The target is a putative bacterial nucleic acid-binding protein containing a PIN domain.

Target sequence: MKIVSNTGPIIALAKIGKLGLLKEIAPEVLIPLTIYRELFAKVGRESQVIDQALADFMRVTEVKEIDPVITIAIAGLDEGEKQAIALASTFSEELVLLLDDRAGRRVAQKLGFSTTGSIGVLLRLKEKGAIENVGLLLSEMRDRGYWLDDKVIEVAKRLAGEND

Starting nanobody, numbered sequentially along the chain: DVQLQESGGGSVQAGGSLTLSCTASGLVDTLKRTGWYRQAPGKERELIATIRLNGRANYKDSVQGRFIITRDNTGDNTKSTVTLQMNRLKPEDTAVYYCNTYSPWLGKETWGQGTRVTVSS

Predicted starting complex, target first:
Amino acid sequence: MKIVSNTGPIIALAKIGKLGLLKEIAPEVLIPLTIYRELFAKVGRESQVIDQALADFMRVTEVKEIDPVITIAIAGLDEGEKQAIALASTFSEELVLLLDDRAGRRVAQKLGFSTTGSIGVLLRLKEKGAIENVGLLLSEMRDRGYWLDDKVIEVAKRLAGEND
Amino acid sequence: DVQLQESGGGSVQAGGSLTLSCTASGLVDTLKRTGWYRQAPGKERELIATIRLNGRANYKDSVQGRFIITRDNTGDNTKSTVTLQMNRLKPEDTAVYYCNTYSPWLGKETWGQGTRVTVSS
């Protein structure tokens, strides 16, 4: 299983020091060249963690020719989301798109792609025993500037079995 | 994880209709496909219909044209509902019907508990 990711989940996981754990879920995480450039425009202290991932399990991949049907379907999305979905559309293998934005996830799902986000990563890592508490990590994400609605955190805690 | 809840089973006379629902909760955005299986007494469980995220459906020949699988794309990100409309039911459609989902993210299939459908002559 491959992961193709947008910037949001990468930055979010990097901010809480958990980006390296993505390789527990998938051996390869692909990012489009445009998203790679966007990452380094947005990060400060997280750049070391992202560089470590790029030396290990993350790969920058150039998006080539894509189906015009895909181009039309993604036209209303921001460039990072366009590039993530476009890259995913070039693979025939089983993959999951890692996207946090609602608009991008909806378009990807209509195109037939399985999706997840930063919360889904934390839930999977807890299931694998790589982390202990999803709710605490989500609170830490929010404390470090990642926007998370209280309702979203409460749903995630329930899904994680954390009813404190 | 993903949990499934099935509903809509029951008894009808031949020629009648029933609608089954399968509601998935949890990591539903990770699901790639949902399917309906059935198992008649003394027989093996058989796949009868599937639907993918993009709405593409496939049917076993024995139900083609009589059964319609649809996916509800409305609602929040924590639930997904797939519906099986069963028309022109025949006694040989009598079985326990099971919902099944697959998530590449979780690397596994999930099964519902089953709902009984009985079609009388």

All structures and mutation effects described here come from computation, and none has been measured in an experiment.

## Mutant 1: K32T

K32, in the binder's CDR1, makes only glancing contact with target S114. With threonine in its place, the mutant ranks worse than the starting nanobody, which remains the working design.

The model cannot place the mutant on the target with confidence, so there are no new contacts to interpret. Lysine's small share of the interface does not explain the loss.

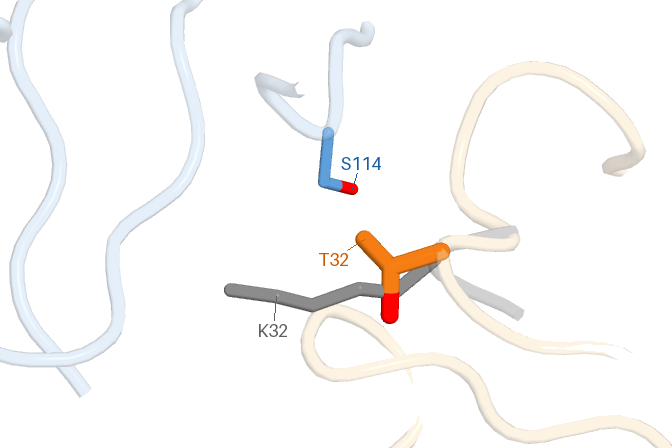
K32T beside target S114, with the old side chain in gray, the new one in orange and the target in blue. Dashes in these pictures mark polar contacts in a single prediction; only those that persist from model to model count as bonds in the text.

## Mutant 2: K108R

This mutation exchanges one positive side chain for another in CDR3, where K108 just reaches target E127. The modelled interaction gets stronger, and K108R enters the working design.

R108 forms a salt bridge with target E127, although it also lies near the positive charge of target R124. Elsewhere, binder W105 gains a hydrogen bond to the backbone of target G120. In this design, the new bonds plausibly outweigh the repulsion.

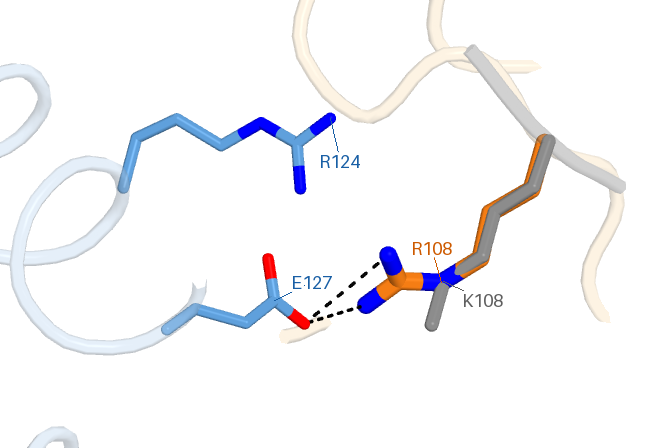
K108R with target residues R124 and E127.

## Mutant 3: L53Y

L53 in CDR2 rests against target Q109 and G112, where a helix gives way to a loop. Replacing it with the larger, aromatic tyrosine lowers computed binding, so leucine stays.

Y53 still lies against target Q109 and adds a hydrogen bond to it, but no longer packs against G112. Binder W105 picks up target M1, while other contacts disappear: binder T30's backbone bond with target T115, binder P104's packing with target V96, and W105's bond to target G120. The ring may be too bulky to fit without shifting the rest of the interface.

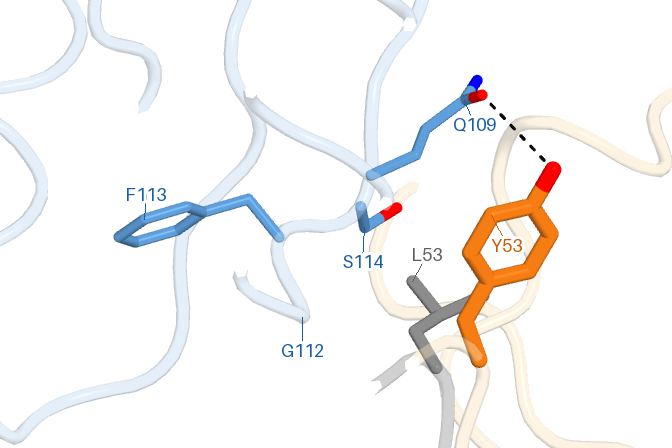
L53Y with target Q109, G112, F113 and S114.

## Mutant 4: W105L

Leucine replaces W105 in CDR3. The tryptophan nestles among target I3, I25, V96, T116, G120, V121 and R124, donates a hydrogen bond to the G120 backbone, and bonds to R124 through its own backbone. The mutant comes out far behind in the prediction and is dropped.

No reliable binding arrangement emerges. Leucine is hydrophobic, but it is probably too small to fill this largely nonpolar pocket, and it lacks the ring NH that tryptophan uses for hydrogen bonding.

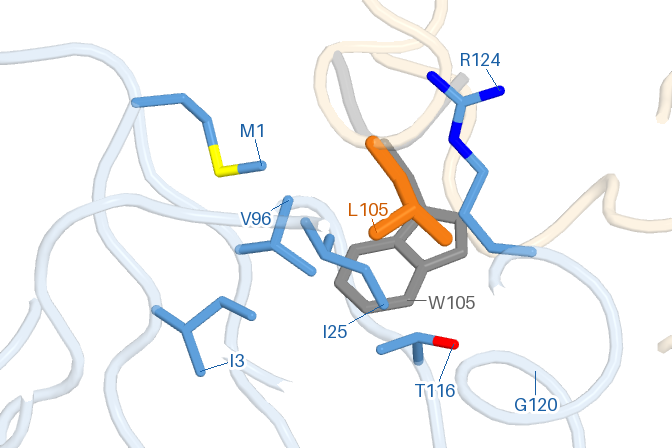
W105L among target M1, I3, I25, V96, T116, G120 and R124.

## Mutant 5: L53I

Binder L53, in contact with target Q109 and G112, becomes its isomer isoleucine. Computed binding goes up, and the working design now carries K108R+L53I.

I53 touches the same target residues, so the contacts alone do not account for the gain. Isoleucine branches closer to the backbone, which might steady CDR2 or fit this surface more closely.

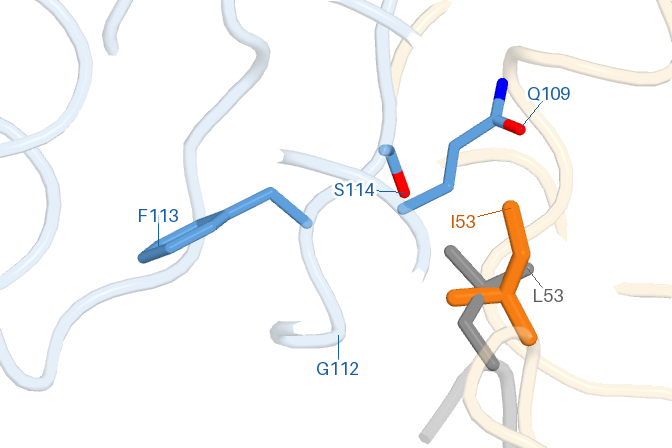
L53I next to target Q109, G112, F113 and S114.

## Mutant 6: Y102R

Y102 in CDR3 lies against target E94 and hydrogen-bonds to it. Arginine puts a positive charge opposite that glutamate. By the model, the mutant is less likely to bind, and Y102 is retained.

R102 does form a salt bridge with target E94, but the packing is gone. A charge pair must pay for the water it displaces and for restraining a flexible side chain, so it may be worth less here than a rigid ring that both packs and bonds.

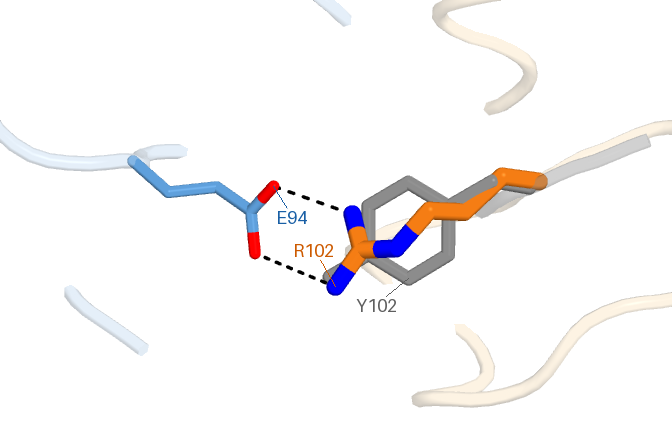
Y102R and target E94.

## Mutant 7: R108Y

Binder R108 pairs with target E127 while sitting close to the like-charged target R124. When uncharged tyrosine takes its place, the modelled interaction gets weaker. The working design keeps arginine.

Y108 makes a hydrogen bond to target E127 in place of the salt bridge. Relief from the repulsion apparently does not make up the difference, suggesting that a flexible, positive side chain suits this spot better than an aromatic one.

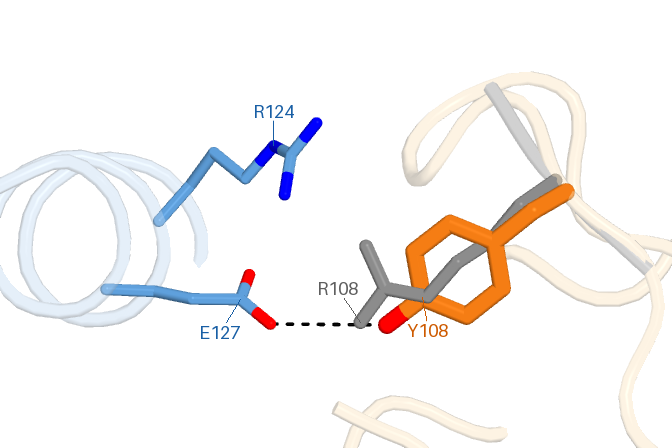
R108Y alongside target R124 and E127.

## Mutant 8: W105T

Small, polar threonine replaces binder W105, whose contacts span target I3, I25, V96, T116, G120, V121 and R124. Computed binding falls steeply, and the mutation is discarded.

As with leucine, the model finds no dependable placement for the nanobody. Both smaller residues give large losses despite their different polarity, which points to the broad tryptophan ring as an anchor for the complex.

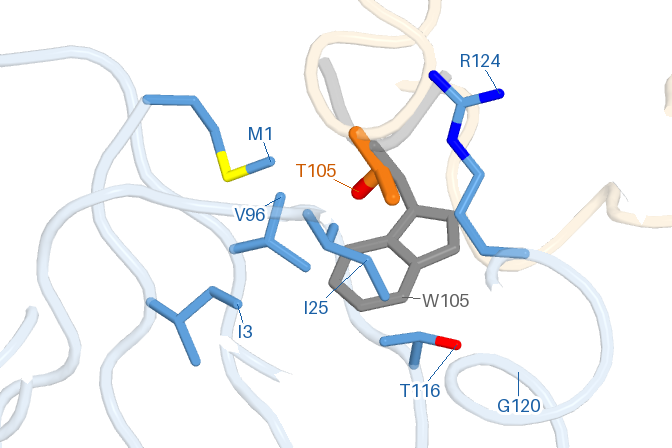
W105T laid onto the earlier design's pose, with target M1, I3, I25, V96, T116, G120 and R124.

## Mutant 9: N54Q

N54 in CDR2 sits against target G112, and glutamine extends its amide by one methylene group. This mutant ranks worse than the working design, so asparagine stays.

Q54 still meets target G112, leaving no change in contacts to explain the result. One possibility is that the longer side chain costs more to hold still and gains nothing from its reach.

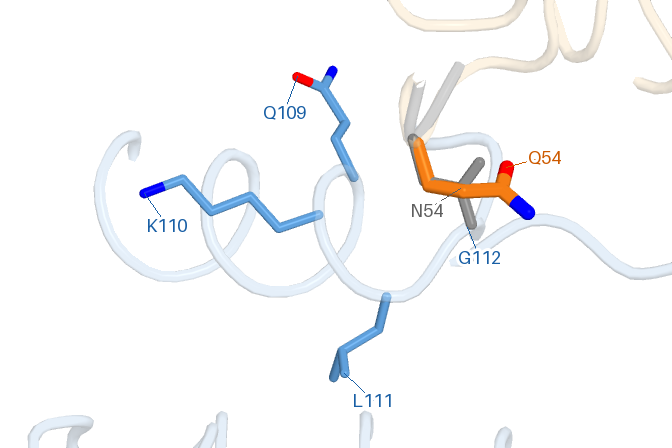
N54Q near target Q109, K110, L111 and G112.

## Mutant 10: L106Q

L106 in CDR3 leans on target R124 and also hydrogen-bonds to it through the binder's backbone. Swapping in polar glutamine leaves computed binding about the same, and the working design is unchanged.

Q106 preserves the backbone bond but loses the packing with target R124, while binder L27 gains contact with target G120. These changes may offset each other, or the leucine side chain may contribute little to begin with.

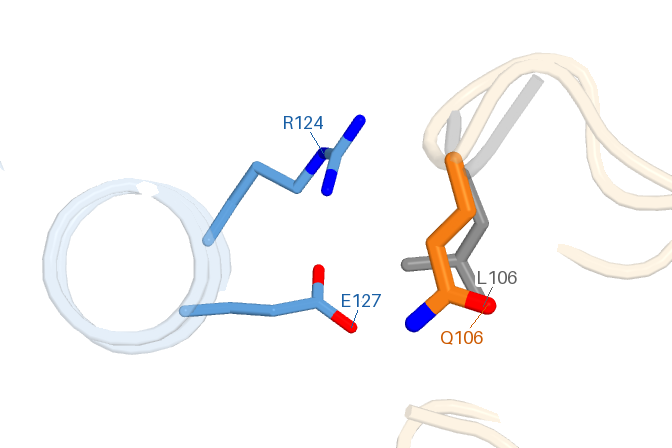
L106Q with target R124 and E127.

## Mutant 11: I53G

Glycine removes the side chain of binder I53, which rests on target Q109 and G112. The mutant comes out behind in the prediction and is not carried forward.

G53 only grazes those residues, and a new backbone hydrogen bond between binder D29 and target T115 does not compensate. Lost packing is the likely cost, perhaps compounded by a more flexible CDR2.

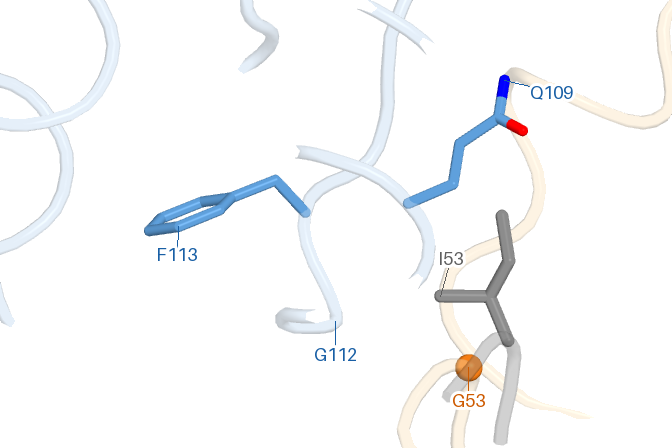
I53G beside target Q109, G112 and F113.

## Mutant 12: I53Q

Here the longer, polar glutamine takes the place of binder I53 against target Q109 and G112. The modelled interaction weakens, and isoleucine is kept.

Q53 brushes target Q109, G112 and F113 without settling against any of them. It seems to give up the close fit of isoleucine with no hydrogen bond in return.

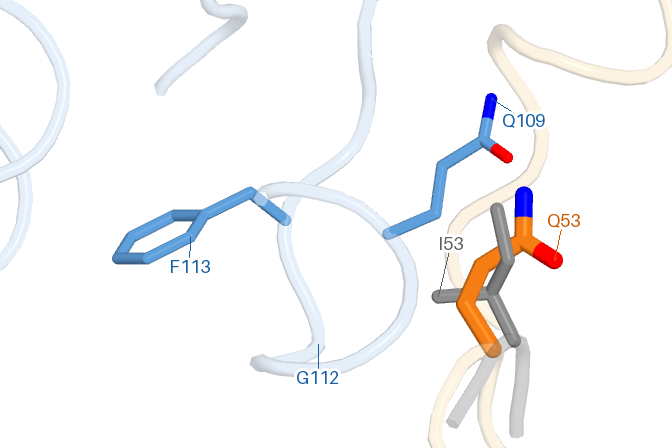
I53Q with target Q109, G112 and F113.

## Mutant 13: G26R

G26 in CDR1 has only marginal contact with target L159. Arginine adds a long, charged side chain where there was none. The model makes this mutant far less likely to bind, so glycine remains.

The predicted complex is too uncertain to show a cause. There may be no room for arginine, or CDR1 may need a backbone shape that glycine adopts most easily. Either way, a residue with little contact is not necessarily free to change.

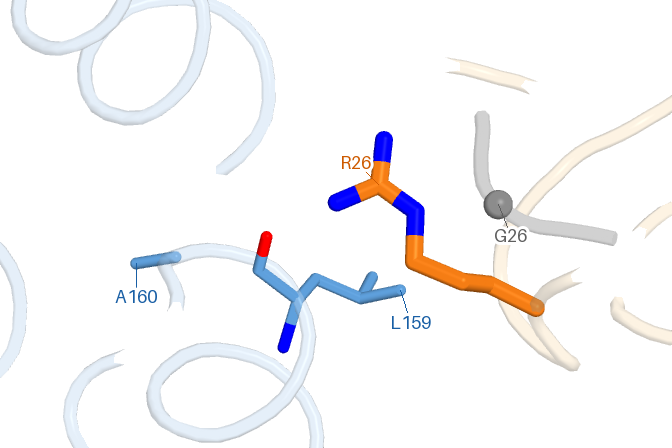
G26R laid onto the earlier design's pose, near target L159 and A160.

## Mutant 14: L106F

Phenylalanine replaces binder L106, which engages target R124 through packing and a backbone hydrogen bond. The mutant comes out ahead in the prediction, making the working design K108R+L53I+L106F.

F106 keeps the backbone bond and lies across both R124 and E127 of the target. Next door, binder W105 gains contact with target L98 and a backbone hydrogen bond to target R124, and binder L27 meets target G120. A flat ring can cover the nonpolar stretches of long charged side chains, and here it may also help seat the tryptophan. The L27 contact is unlikely to explain the gain alone, since it also appears with L106Q.

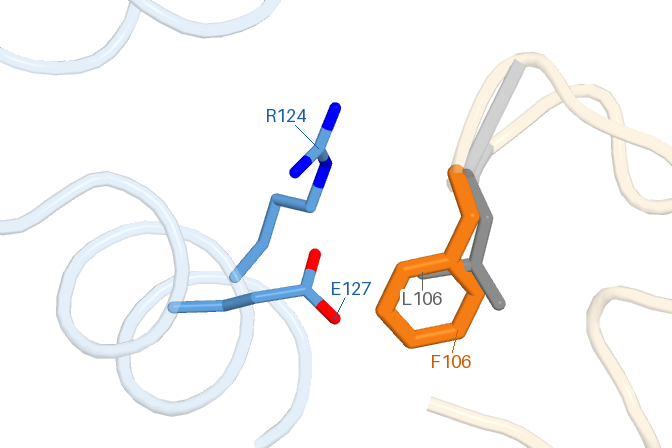
L106F against target R124 and E127.

## Mutant 15: R108K

This mutation restores the original lysine at binder position 108, where arginine forms a salt bridge with target E127 near target R124. The two designs rank about level, and R108 stays in the working design.

K108 scarcely reaches target E127, so the salt bridge and the close like-charge contact both vanish. Arginine's earlier advantage thus seems to depend on the surrounding sequence. With I53 and F106 present, and F106 itself touching E127, the bridge may matter less.

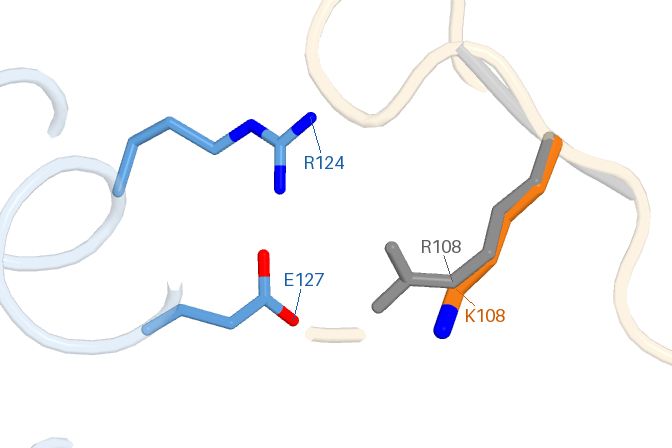
R108K near target R124 and E127.

## Mutant 16: I53N

Binder I53, packed against target Q109 and G112, becomes asparagine, which is polar and similarly compact. Computed binding is essentially unchanged, and the working design retains isoleucine.

N53 keeps contact with target G112 and hydrogen-bonds to the backbone of target F113. Binder D29 gains a backbone bond to target T115, and binder K32 bonds to the backbone of target G112. Meanwhile, binder N54 loses target K110 and binder W105 loses target L98. The added hydrogen bonds appear to balance the lost packing, a trade that the longer glutamine does not achieve.

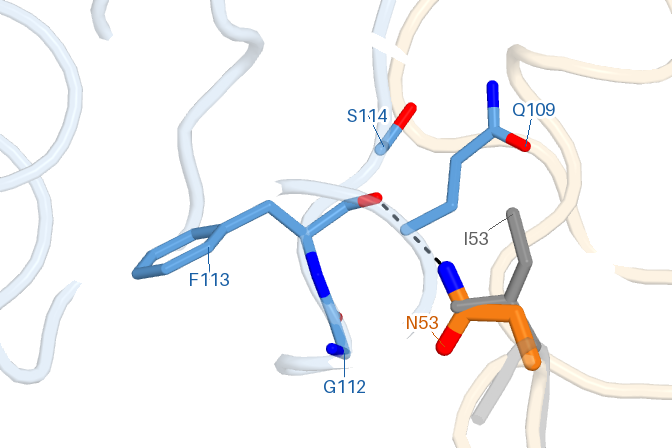
I53N with target Q109, G112, F113 and S114.

## Mutant 17: P104S

P104 in CDR3 directly precedes the tryptophan and fits against target E94, V96 and S114. With serine there, the modelled interaction gets much weaker, and proline is kept.

S104 hydrogen-bonds to target S114 but gives up proline's packing. The effects spread: binder T30 loses its backbone bond to target S114, binder L27 leaves target G120, and binder W105 exchanges target L98 for M1. Proline probably supplies both a nonpolar surface and the stiffness that holds CDR3 in position.

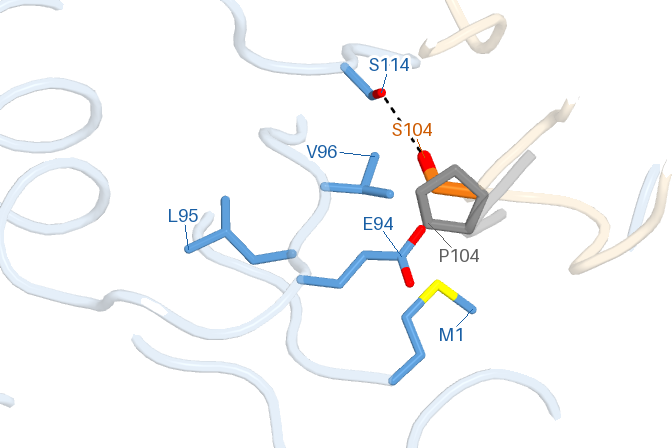
P104S among target M1, E94, L95, V96 and S114.

## The resulting design

The best design overall is L53I+L106F+K108R. It ranks far better than the starting nanobody, and its interface is predicted with confidence.

Final sequence: DVQLQESGGGSVQAGGSLTLSCTASGLVDTLKRTGWYRQAPGKERELIATIRINGRANYKDSVQGRFIITRDNTGDNTKSTVTLQMNRLKPEDTAVYYCNTYSPWFGRETWGQGTRVTVSS

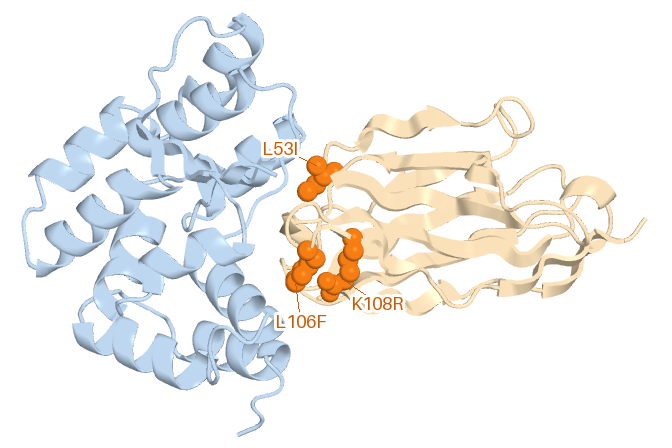
The whole final complex, with the target in pale blue, the binder in pale orange and the side chains that differ from the start as orange spheres.

## What this target wants from a binder

The predictions favor an interface built around CDR3. Binder W105 fills the largely hydrophobic pocket that includes target I3, I25, V96, L98 and V121, with the rigid P104 beside it. Aromatic residues do best among those tried on either side: binder Y102 against target E94, and binder F106 across target R124 and E127. Binder position 108 favors a positive side chain, with arginine and lysine about equal once I53 and F106 are present.

In CDR2, the model prefers compact residues facing target Q109 through G112: isoleucine or asparagine at 53, and asparagine over glutamine at 54. In CDR1, binder D29 forms a salt bridge with target R105, D29 and T30 pair with the backbone of target T115, and binder L27 covers target G120 and L123. These CDR1 residues are untested by mutation, so the case for keeping them rests on their modelled contacts.

The changes most disfavored by the predictions are shrinking binder W105, replacing P104 with serine and putting arginine at G26. Threonine at 32 and glycine, glutamine or tyrosine at 53 are also best avoided. A new hydrogen bond or salt bridge should be weighed against the packing it displaces, since L53Y, Y102R and P104S each add one and still lower computed binding.